Mutations in a nanobody designed against a bacterial DUF433 domain-containing protein

Target, the DUF433 domain-containing protein: MTIKWVKSDPLVMNGEPFVYGTRLTVRRLLELRASGYDVQRLMGEMPELRVVGIARAYEFAKENREHYADFFEASGELKGPGLTPAEAALV

Starting nanobody, numbered sequentially along its chain: QVQLQESGGGLVQSGGSLRLSCAASRNISILNSMGWYRQAPGNQRELVASIINNGRTYYVDSVKGRFTISRDIAENTVYLQMNSLNPEDTAVYYCKGKRFYGDSTDAYWGKGTQVTVSS

Predicted starting complex, target first:
Amino acid sequence: MTIKWVKSDPLVMNGEPFVYGTRLTVRRLLELRASGYDVQRLMGEMPELRVVGIARAYEFAKENREHYADFFEASGELKGPGLTPAEAALV
Amino acid sequence: QVQLQESGGGLVQSGGSLRLSCAASRNISILNSMGWYRQAPGNQRELVASIINNGRTYYVDSVKGRFTISRDIAENTVYLQMNSLNPEDTAVYYCKGKRFYGDSTDAYWGKGTQVTVSS
Repeated sequence: MTIKWVKSDPLVMNGEPFVYGTRLTVRRLLELRASGYDVQRLMGEMPELRVVGIARAYEFAKENREHYADFFEASGELKGPGLTPAEAALV
Repeated sequence: QVQLQESGGGLVQSGGSLRLSCAASRNISILNSMGWYRQAPGNQRELVASIINNGRTYYVDSVKGRFTISRDIAENTVYLQMNSLNPEDTAVYYCKGKRFYGDSTDAYWGKGTQVTVSS
């Protein structure tokens, strides 16, 4: 069974996409990232997050730019720190 | 399946205004986000403005203060009011909608409407 790490449900958080197994929306993760949170800090402060969940949330944002447009640089990259190569290898 | 159809494009003088409309075939309240993109010849399609289901809006810097996105749920329509147009705004303008459901996303595009701004 393949786990889909980003879910949307009209009964959950007003339909905002969220990370499976958590109450954290993709938008909240993007807000924290833009404020300077790297993956290590996210997982340390929110132990329900897994690196794969964070990675999938960031990819979901890249696939849905019009929904998350404020979180992108002019270059097309998401604001703030992404995954390091070591973290990406764990996904 | 949602069909989107743009209207309101045309030829306008520099400094003029146009209002684009994007009519949806179904209730737009099921769309989590809607946006306007534009594409000039030889360029990639770029996001110009968007509005999401909680009413938050976004504008690319080059149109801030001149363009306004809005929606009318009762009319199933999203608008782009374009004021103080200049020749650099010349492009085909496309409406896009996104729906999130479960672990799926659906994207819907209009066919585009031409906006030409003359000096």

All structures and effects on binding described here were predicted by computer, and none was measured.

Mutant 1. Thr105Val changed a residue in the nanobody's CDR3 loop that packed against target Phe60. The mutant ranked level with the starting design, which remained the reference. Valine lay against the same ring. It has nearly the shape of threonine, with a methyl in place of the hydroxyl, so the hydroxyl appeared to contribute little in this design.

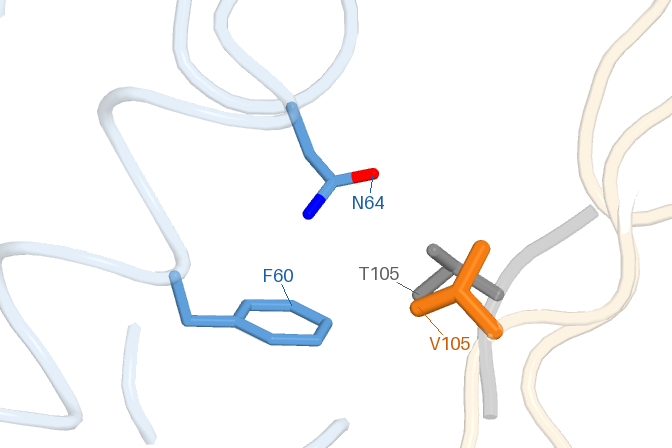
Thr105Val beside target Phe60 and Asn64, with the old side chain in gray, the new one in orange and target residues in blue. These views use one predicted model apiece and draw its polar contacts as dashes; only those that persist from model to model count as bonds in the text.

Mutant 2. Gly102Pro replaced a CDR3 glycine whose backbone was hydrogen-bonded to the backbone of target Ser8. Predicted binding was far weaker, and the mutant could not be placed reliably on the target. Proline has no amide hydrogen to donate and restricts the backbone's angles, either of which could have prevented the pairing with Ser8.

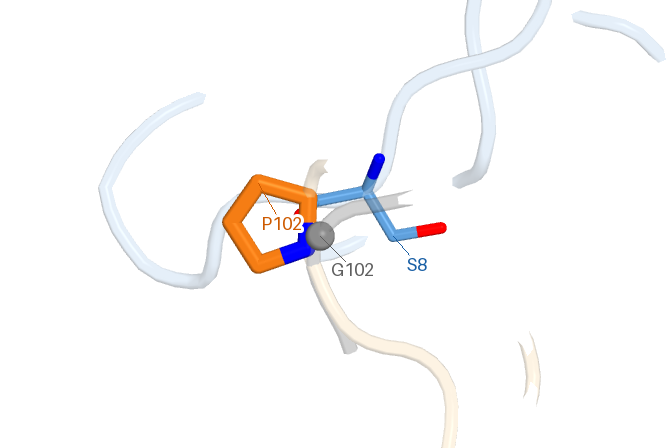
Gly102Pro with target Ser8.

Mutant 3. Asp103Tyr altered the next CDR3 residue, which rested against target Lys4. This mutant ranked higher and became the reference. Tyrosine kept the Lys4 contact and also reached target Val6, Lys7 and Tyr20. The aspartate had formed no salt bridge despite the neighboring lysine, and a broad ring probably made better use of this surface, since lysine's hydrocarbon stem packs well against aromatic side chains.

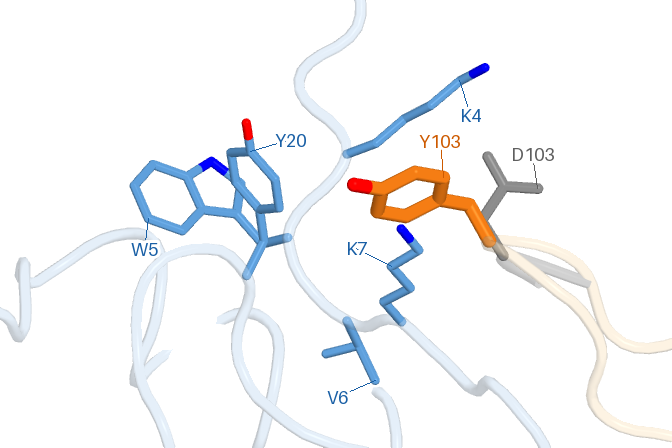
Asp103Tyr among target Lys4, Trp5, Val6, Lys7 and Tyr20.

Mutant 4. Tyr101Asp exchanged a CDR3 tyrosine that only grazed target Ser8. The mutant ranked far lower, with no dependable model of the complex. So faint a contact did not explain so large a loss. One possibility was that aspartate, with its charge held close to the backbone, disturbed the shape of the loop.

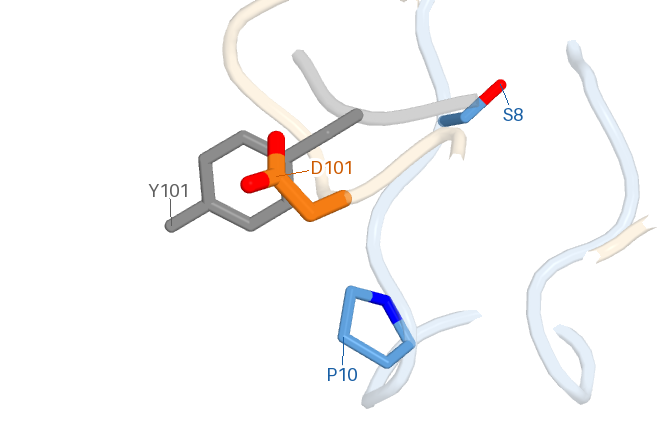
Tyr101Asp laid onto the reference pose, with target Ser8 and Pro10.

Mutant 5. Ser33Tyr enlarged a CDR1 residue that, in the reference, packed against target His67 and hydrogen-bonded to it. Predicted binding became much weaker. The tyrosine lay against target Glu66 and His67 without that hydrogen bond. Nanobody Ser50 and Tyr58 lost their packing on Glu66, and Tyr58 lost its bond to target Arg65. Nanobody Asn32 and Asn53 instead bonded to the backbone of target Gly15 and Asn14, while nanobody Arg56 approached the like-charged target Arg27. The ring seemed to have pushed the binder out of position.

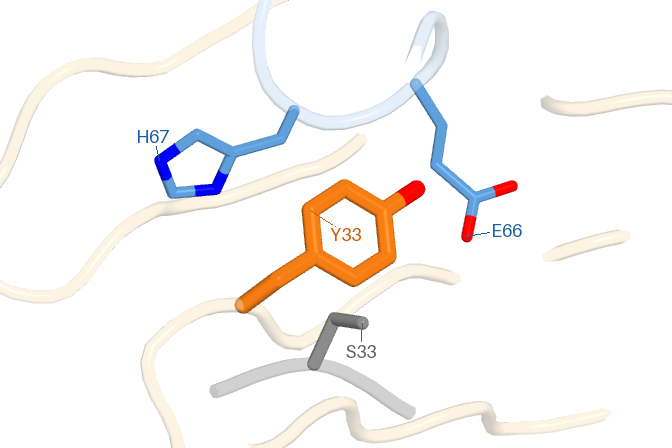
Ser33Tyr next to target Glu66 and His67.

Mutant 6. Lys98Asp reversed the charge of a CDR3 residue that formed a salt bridge with target Glu66 and a hydrogen bond with target Asn64. It ranked far below the reference, and its position on the target was uncertain. Aspartate was probably too short to replace the lysine's bonds, and it would have brought a negative charge toward Glu66 and the nearby target Glu63.

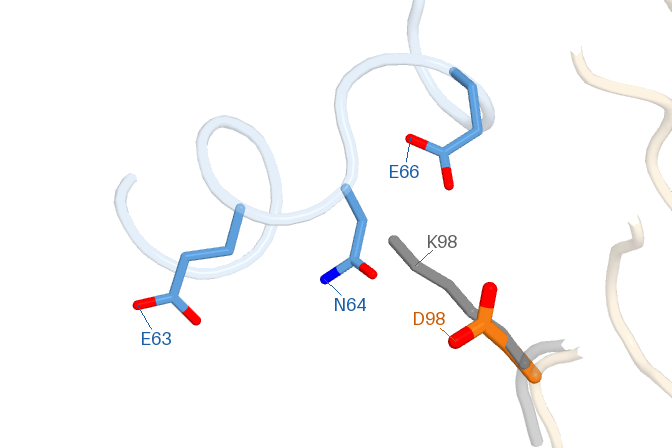
Lys98Asp superimposed on the reference pose, with target Glu63, Asn64 and Glu66.

Mutant 7. Ser104Gly removed a CDR3 side chain that had no consistent contact with the target. Predicted binding was stronger, and the mutation was carried forward alongside Asp103Tyr. Gly104 formed a backbone-to-backbone hydrogen bond with target Val6, although nanobody Tyr103 no longer packed on that valine. Glycine's small size and flexibility probably let the loop settle against the target's main chain, extending the pairing already made by nanobody Gly102.

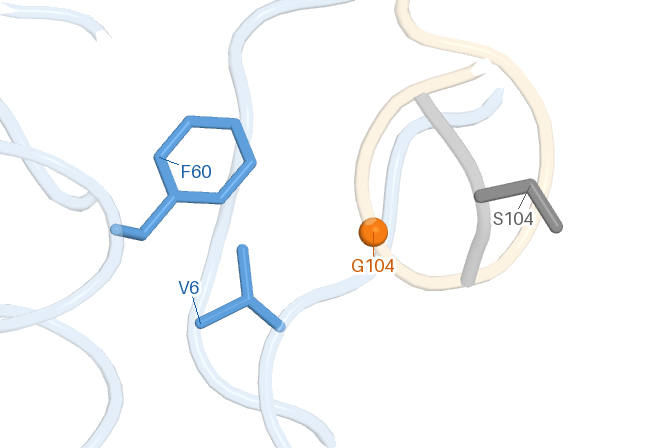
Ser104Gly near target Val6 and Phe60.

Mutant 8. Thr105Val was tested again, now beside Gly104, where the threonine only brushed target Phe60 and Asn64. The ranking was essentially unchanged, and the reference kept threonine. Valine packed against Phe60 as it had before, but this nonpolar contact apparently offered no net advantage.

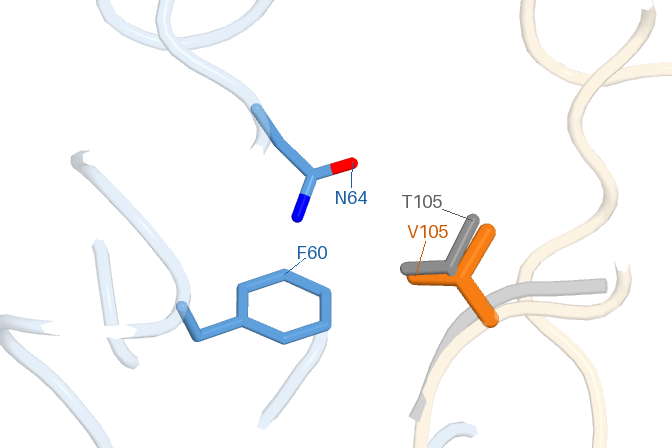
Thr105Val in the Gly104 background, with target Phe60 and Asn64.

Mutant 9. Ser50Pro changed a CDR2 residue that lay against target Glu66. The mutant ranked lower. Proline still touched Glu66, but nanobody Ser33 lost its hydrogen bond to target His67, and nanobody Tyr58 came away from target Arg65. New bonds from nanobody Tyr37 to Glu66 and from the backbone of nanobody Asn32 to His67 evidently did not compensate, and nanobody Arg56 again neared target Arg27. Proline may have distorted the strand supporting this face of the binder.

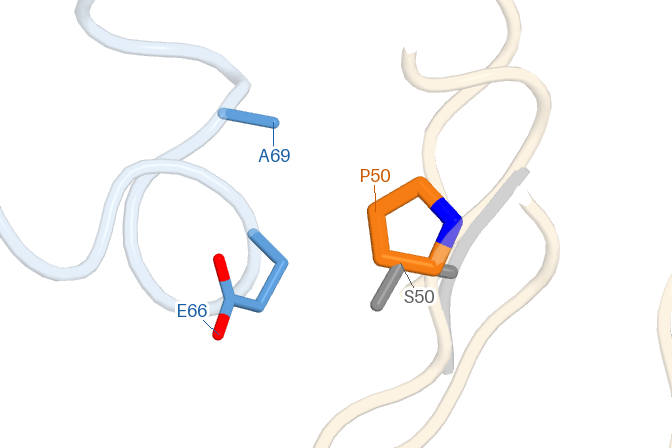
Ser50Pro with target Glu66 and Ala69, the reference binder laid onto the mutant's pose.

Mutant 10. Lys98Ser put a small, neutral residue in place of the CDR3 lysine, which bonded to target Asn64 and the Glu63 backbone and formed the salt bridge with Glu66. Predicted binding was weaker. Serine kept only a hydrogen bond to Glu66. Nanobody Tyr37 and Ser50 gained bonds to that glutamate and nanobody Leu47 met target Arg65, but the Ser33 bond to target His67 and the Tyr58 contacts with Arg65 were lost. Together with the aspartate result, this suggested that lysine's reach and positive charge were both useful.

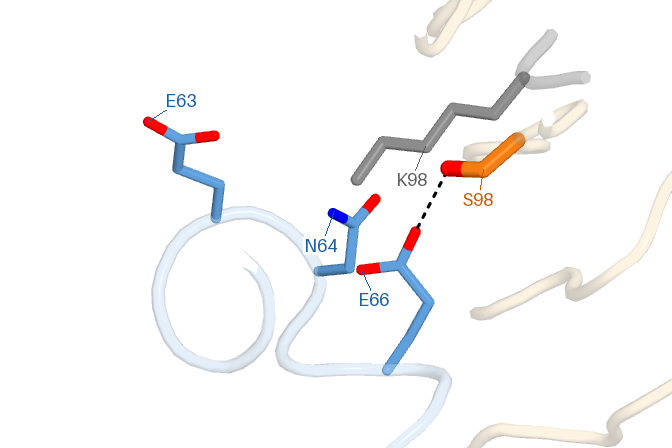
Lys98Ser facing target Glu63, Asn64 and Glu66.

Mutant 11. Asp106Asn neutralized a CDR3 residue that made no lasting contact with the target. It ranked higher and became the reference, retaining Tyr103 and Gly104. Asparagine made no lasting contact either, so direct interactions did not account for the gain. Removing a negative charge might have favored the loop's bound shape or eased long-range repulsion from the target's acidic residues.

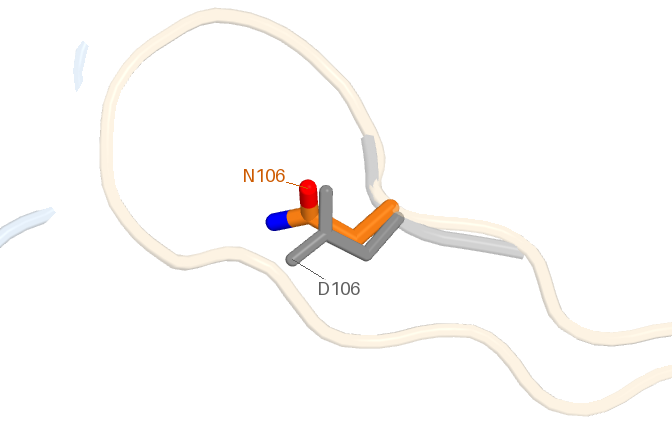
Asp106Asn, with no target residue close enough to be drawn.

Mutant 12. Lys98Asp was repeated in the new reference, where the lysine still engaged target Glu63, Asn64 and Glu66. Once more, predicted binding was far weaker and no reliable pose emerged. The mutations gained since the earlier test had not made an acidic residue tolerable here, consistent with repulsion by the target's glutamates.

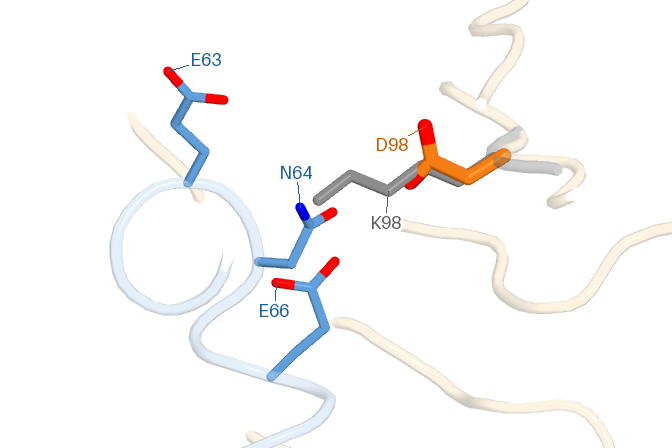
Lys98Asp in the Asn106 background, laid onto the reference pose with target Glu63, Asn64 and Glu66.

Mutant 13. Phe100Ser removed a CDR3 ring that nestled among target Pro17, Phe60, Asn64 and His67. The mutant ranked far lower and had no well-defined binding position. The phenylalanine had bridged a target loop and the helical region, and a small polar serine would probably have left that partly hydrophobic site unfilled.

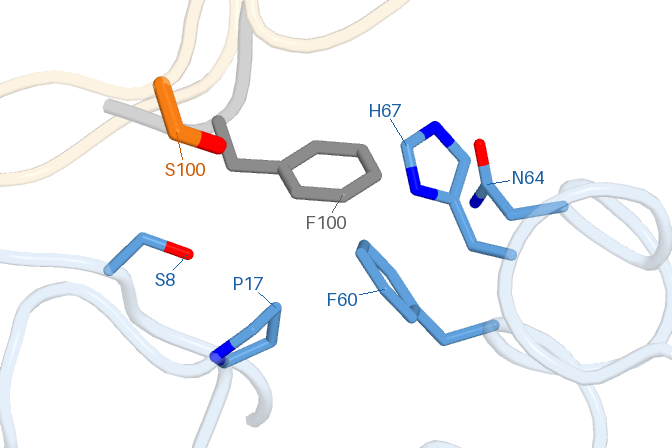
Phe100Ser placed on the reference pose, with target Ser8, Pro17, Phe60, Asn64 and His67.

Mutant 14. Ser33Asn offered a somewhat larger polar side chain in place of the CDR1 serine that touched and bonded to target His67. Predicted binding was much weaker. The nanobody adopted a different pose, in which the asparagine hydrogen-bonded to target Asn64 and Glu66. The ability to form hydrogen bonds was apparently not enough, and the original fit probably depended on serine's short length.

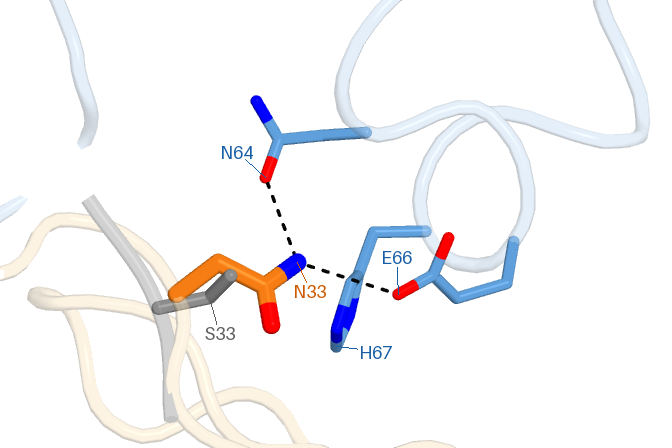
Ser33Asn with target Asn64, Glu66 and His67, the reference binder laid onto the mutant's pose.

Mutant 15. Ser33Ile placed a branched, nonpolar residue at the same contact with target His67. The ranking fell far below that of the reference, and the complex could not be modelled with confidence. Isoleucine could not replace the hydroxyl's hydrogen bond, and its bulk near the backbone probably crowded the histidine.

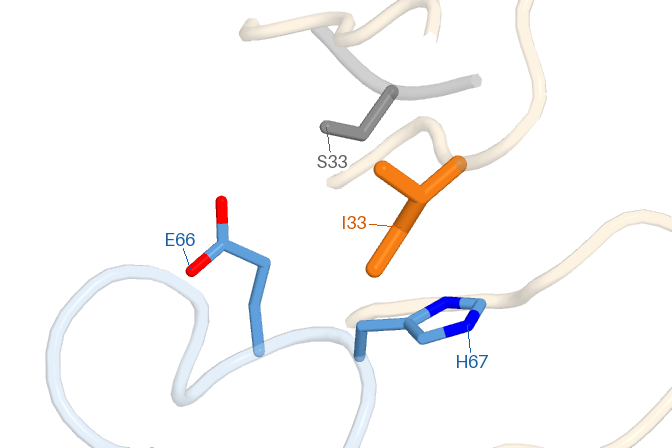
Ser33Ile beside target Glu66 and His67.

Mutant 16. Tyr101Glu replaced the CDR3 tyrosine, which by this stage packed on target Pro10. The mutant ranked about the same, and tyrosine was retained. Glutamate made only glancing contact with target Ser8, so the ring's packing appeared dispensable. Negative charge alone was therefore an unlikely explanation for the earlier Tyr101Asp result. Glutamate's extra length may have mattered, but the two were tested in different references, which left the cause open.

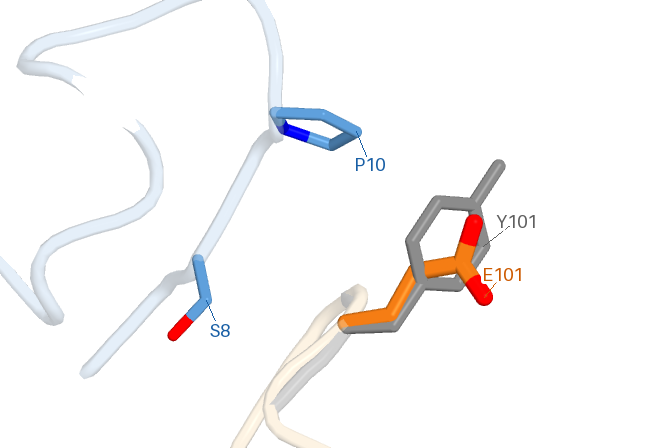
Tyr101Glu near target Ser8 and Pro10.

Mutant 17. Gly104Phe added a large side chain to the CDR3 residue that paired with the backbone of target Val6. Predicted binding was far weaker. Phenylalanine lost that pairing and found no stable contact of its own. Nanobody Tyr103 regained its packing on Val6, but nanobody Thr105 lost a hydrogen bond that it made to target Asn64 in the reference. As with the original serine, a side chain here seemed to keep the two backbones apart.

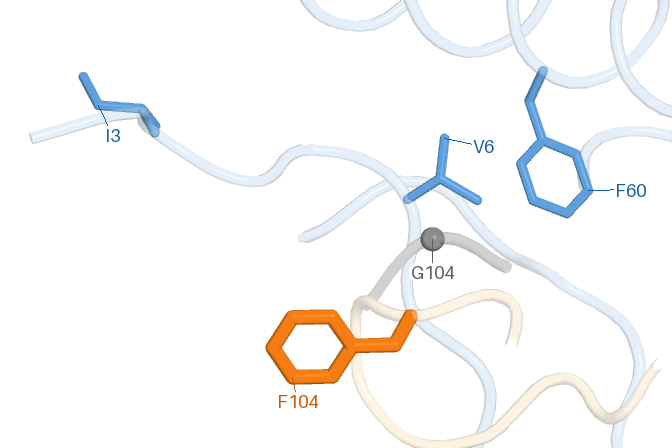
Gly104Phe with target Ile3, Val6 and Phe60.

Mutant 18. Ser33Phe substituted an aromatic ring for the CDR1 serine bonded to target His67. This mutant ranked much lower. Phenylalanine packed on target Glu66 and His67 and shifted the interface much as tyrosine had. Nanobody Ser50 left Glu66, Tyr58 left target Arg65, Asn32 and Asn53 bonded to the backbone of target Gly15 and Asn14, and Arg56 approached target Arg27. The resemblance pointed to the ring's bulk as the problem, with or without a hydroxyl.

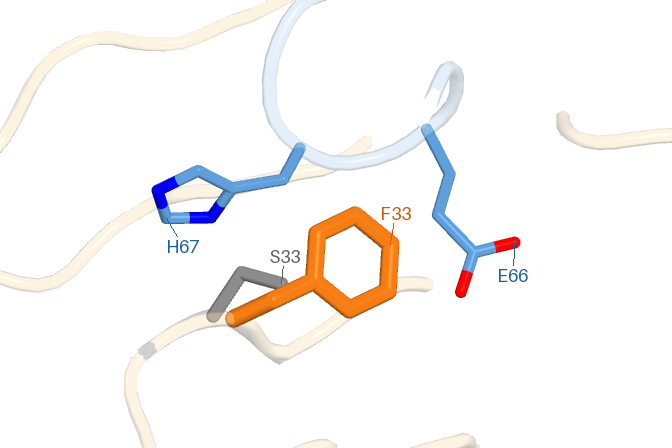
Ser33Phe with target Glu66 and His67, the reference binder laid onto the mutant's pose.

The best design was mutant 11, which carried Asp103Tyr, Ser104Gly and Asp106Asn. It ranked far higher than the starting nanobody, and its interface was predicted with confidence.

Final nanobody: QVQLQESGGGLVQSGGSLRLSCAASRNISILNSMGWYRQAPGNQRELVASIINNGRTYYVDSVKGRFTISRDIAENTVYLQMNSLNPEDTAVYYCKGKRFYGYGTNAYWGKGTQVTVSS

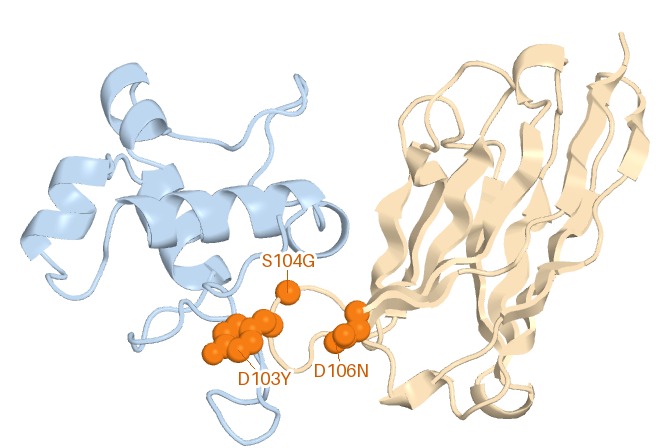
The final complex, with the target in pale blue, the nanobody in pale orange and the side chains that differ from the start as orange spheres.

On the target's helical region, the predictions favored a long, positive side chain at nanobody position 98, where lysine engaged target Glu63, Asn64 and Glu66. They favored a large hydrophobic ring at 100, filling the site bounded by target Pro17, Phe60 and His67, and a small hydroxyl at 33, where every larger replacement tested ranked far below serine. CDR2 completed this face, with Ser50 on target Glu66, Ile52 on His67, Tyr58 across Arg65, Glu66 and Ala69, and Arg56 in a salt bridge with Asp70. Of those CDR2 positions, only 50 was tested.

Along the target's N-terminal segment, the predictions favored backbone pairing, with glycines at nanobody positions 102 and 104 meeting target Ser8 and Val6. Between them, tyrosine was preferred to aspartate for covering target Lys4, Lys7 and Tyr20. Asparagine was preferred at 106 despite making no steady contact. Position 101 accepted tyrosine or glutamate, and 105 accepted threonine or valine, although valine was not tested in the final design, where threonine bonded to target Asn64.

The computed rankings argued against added bulk at nanobody positions 33 and 104, proline at 50 and 102, aspartate at 98 and 101, and serine in place of either Lys98 or Phe100.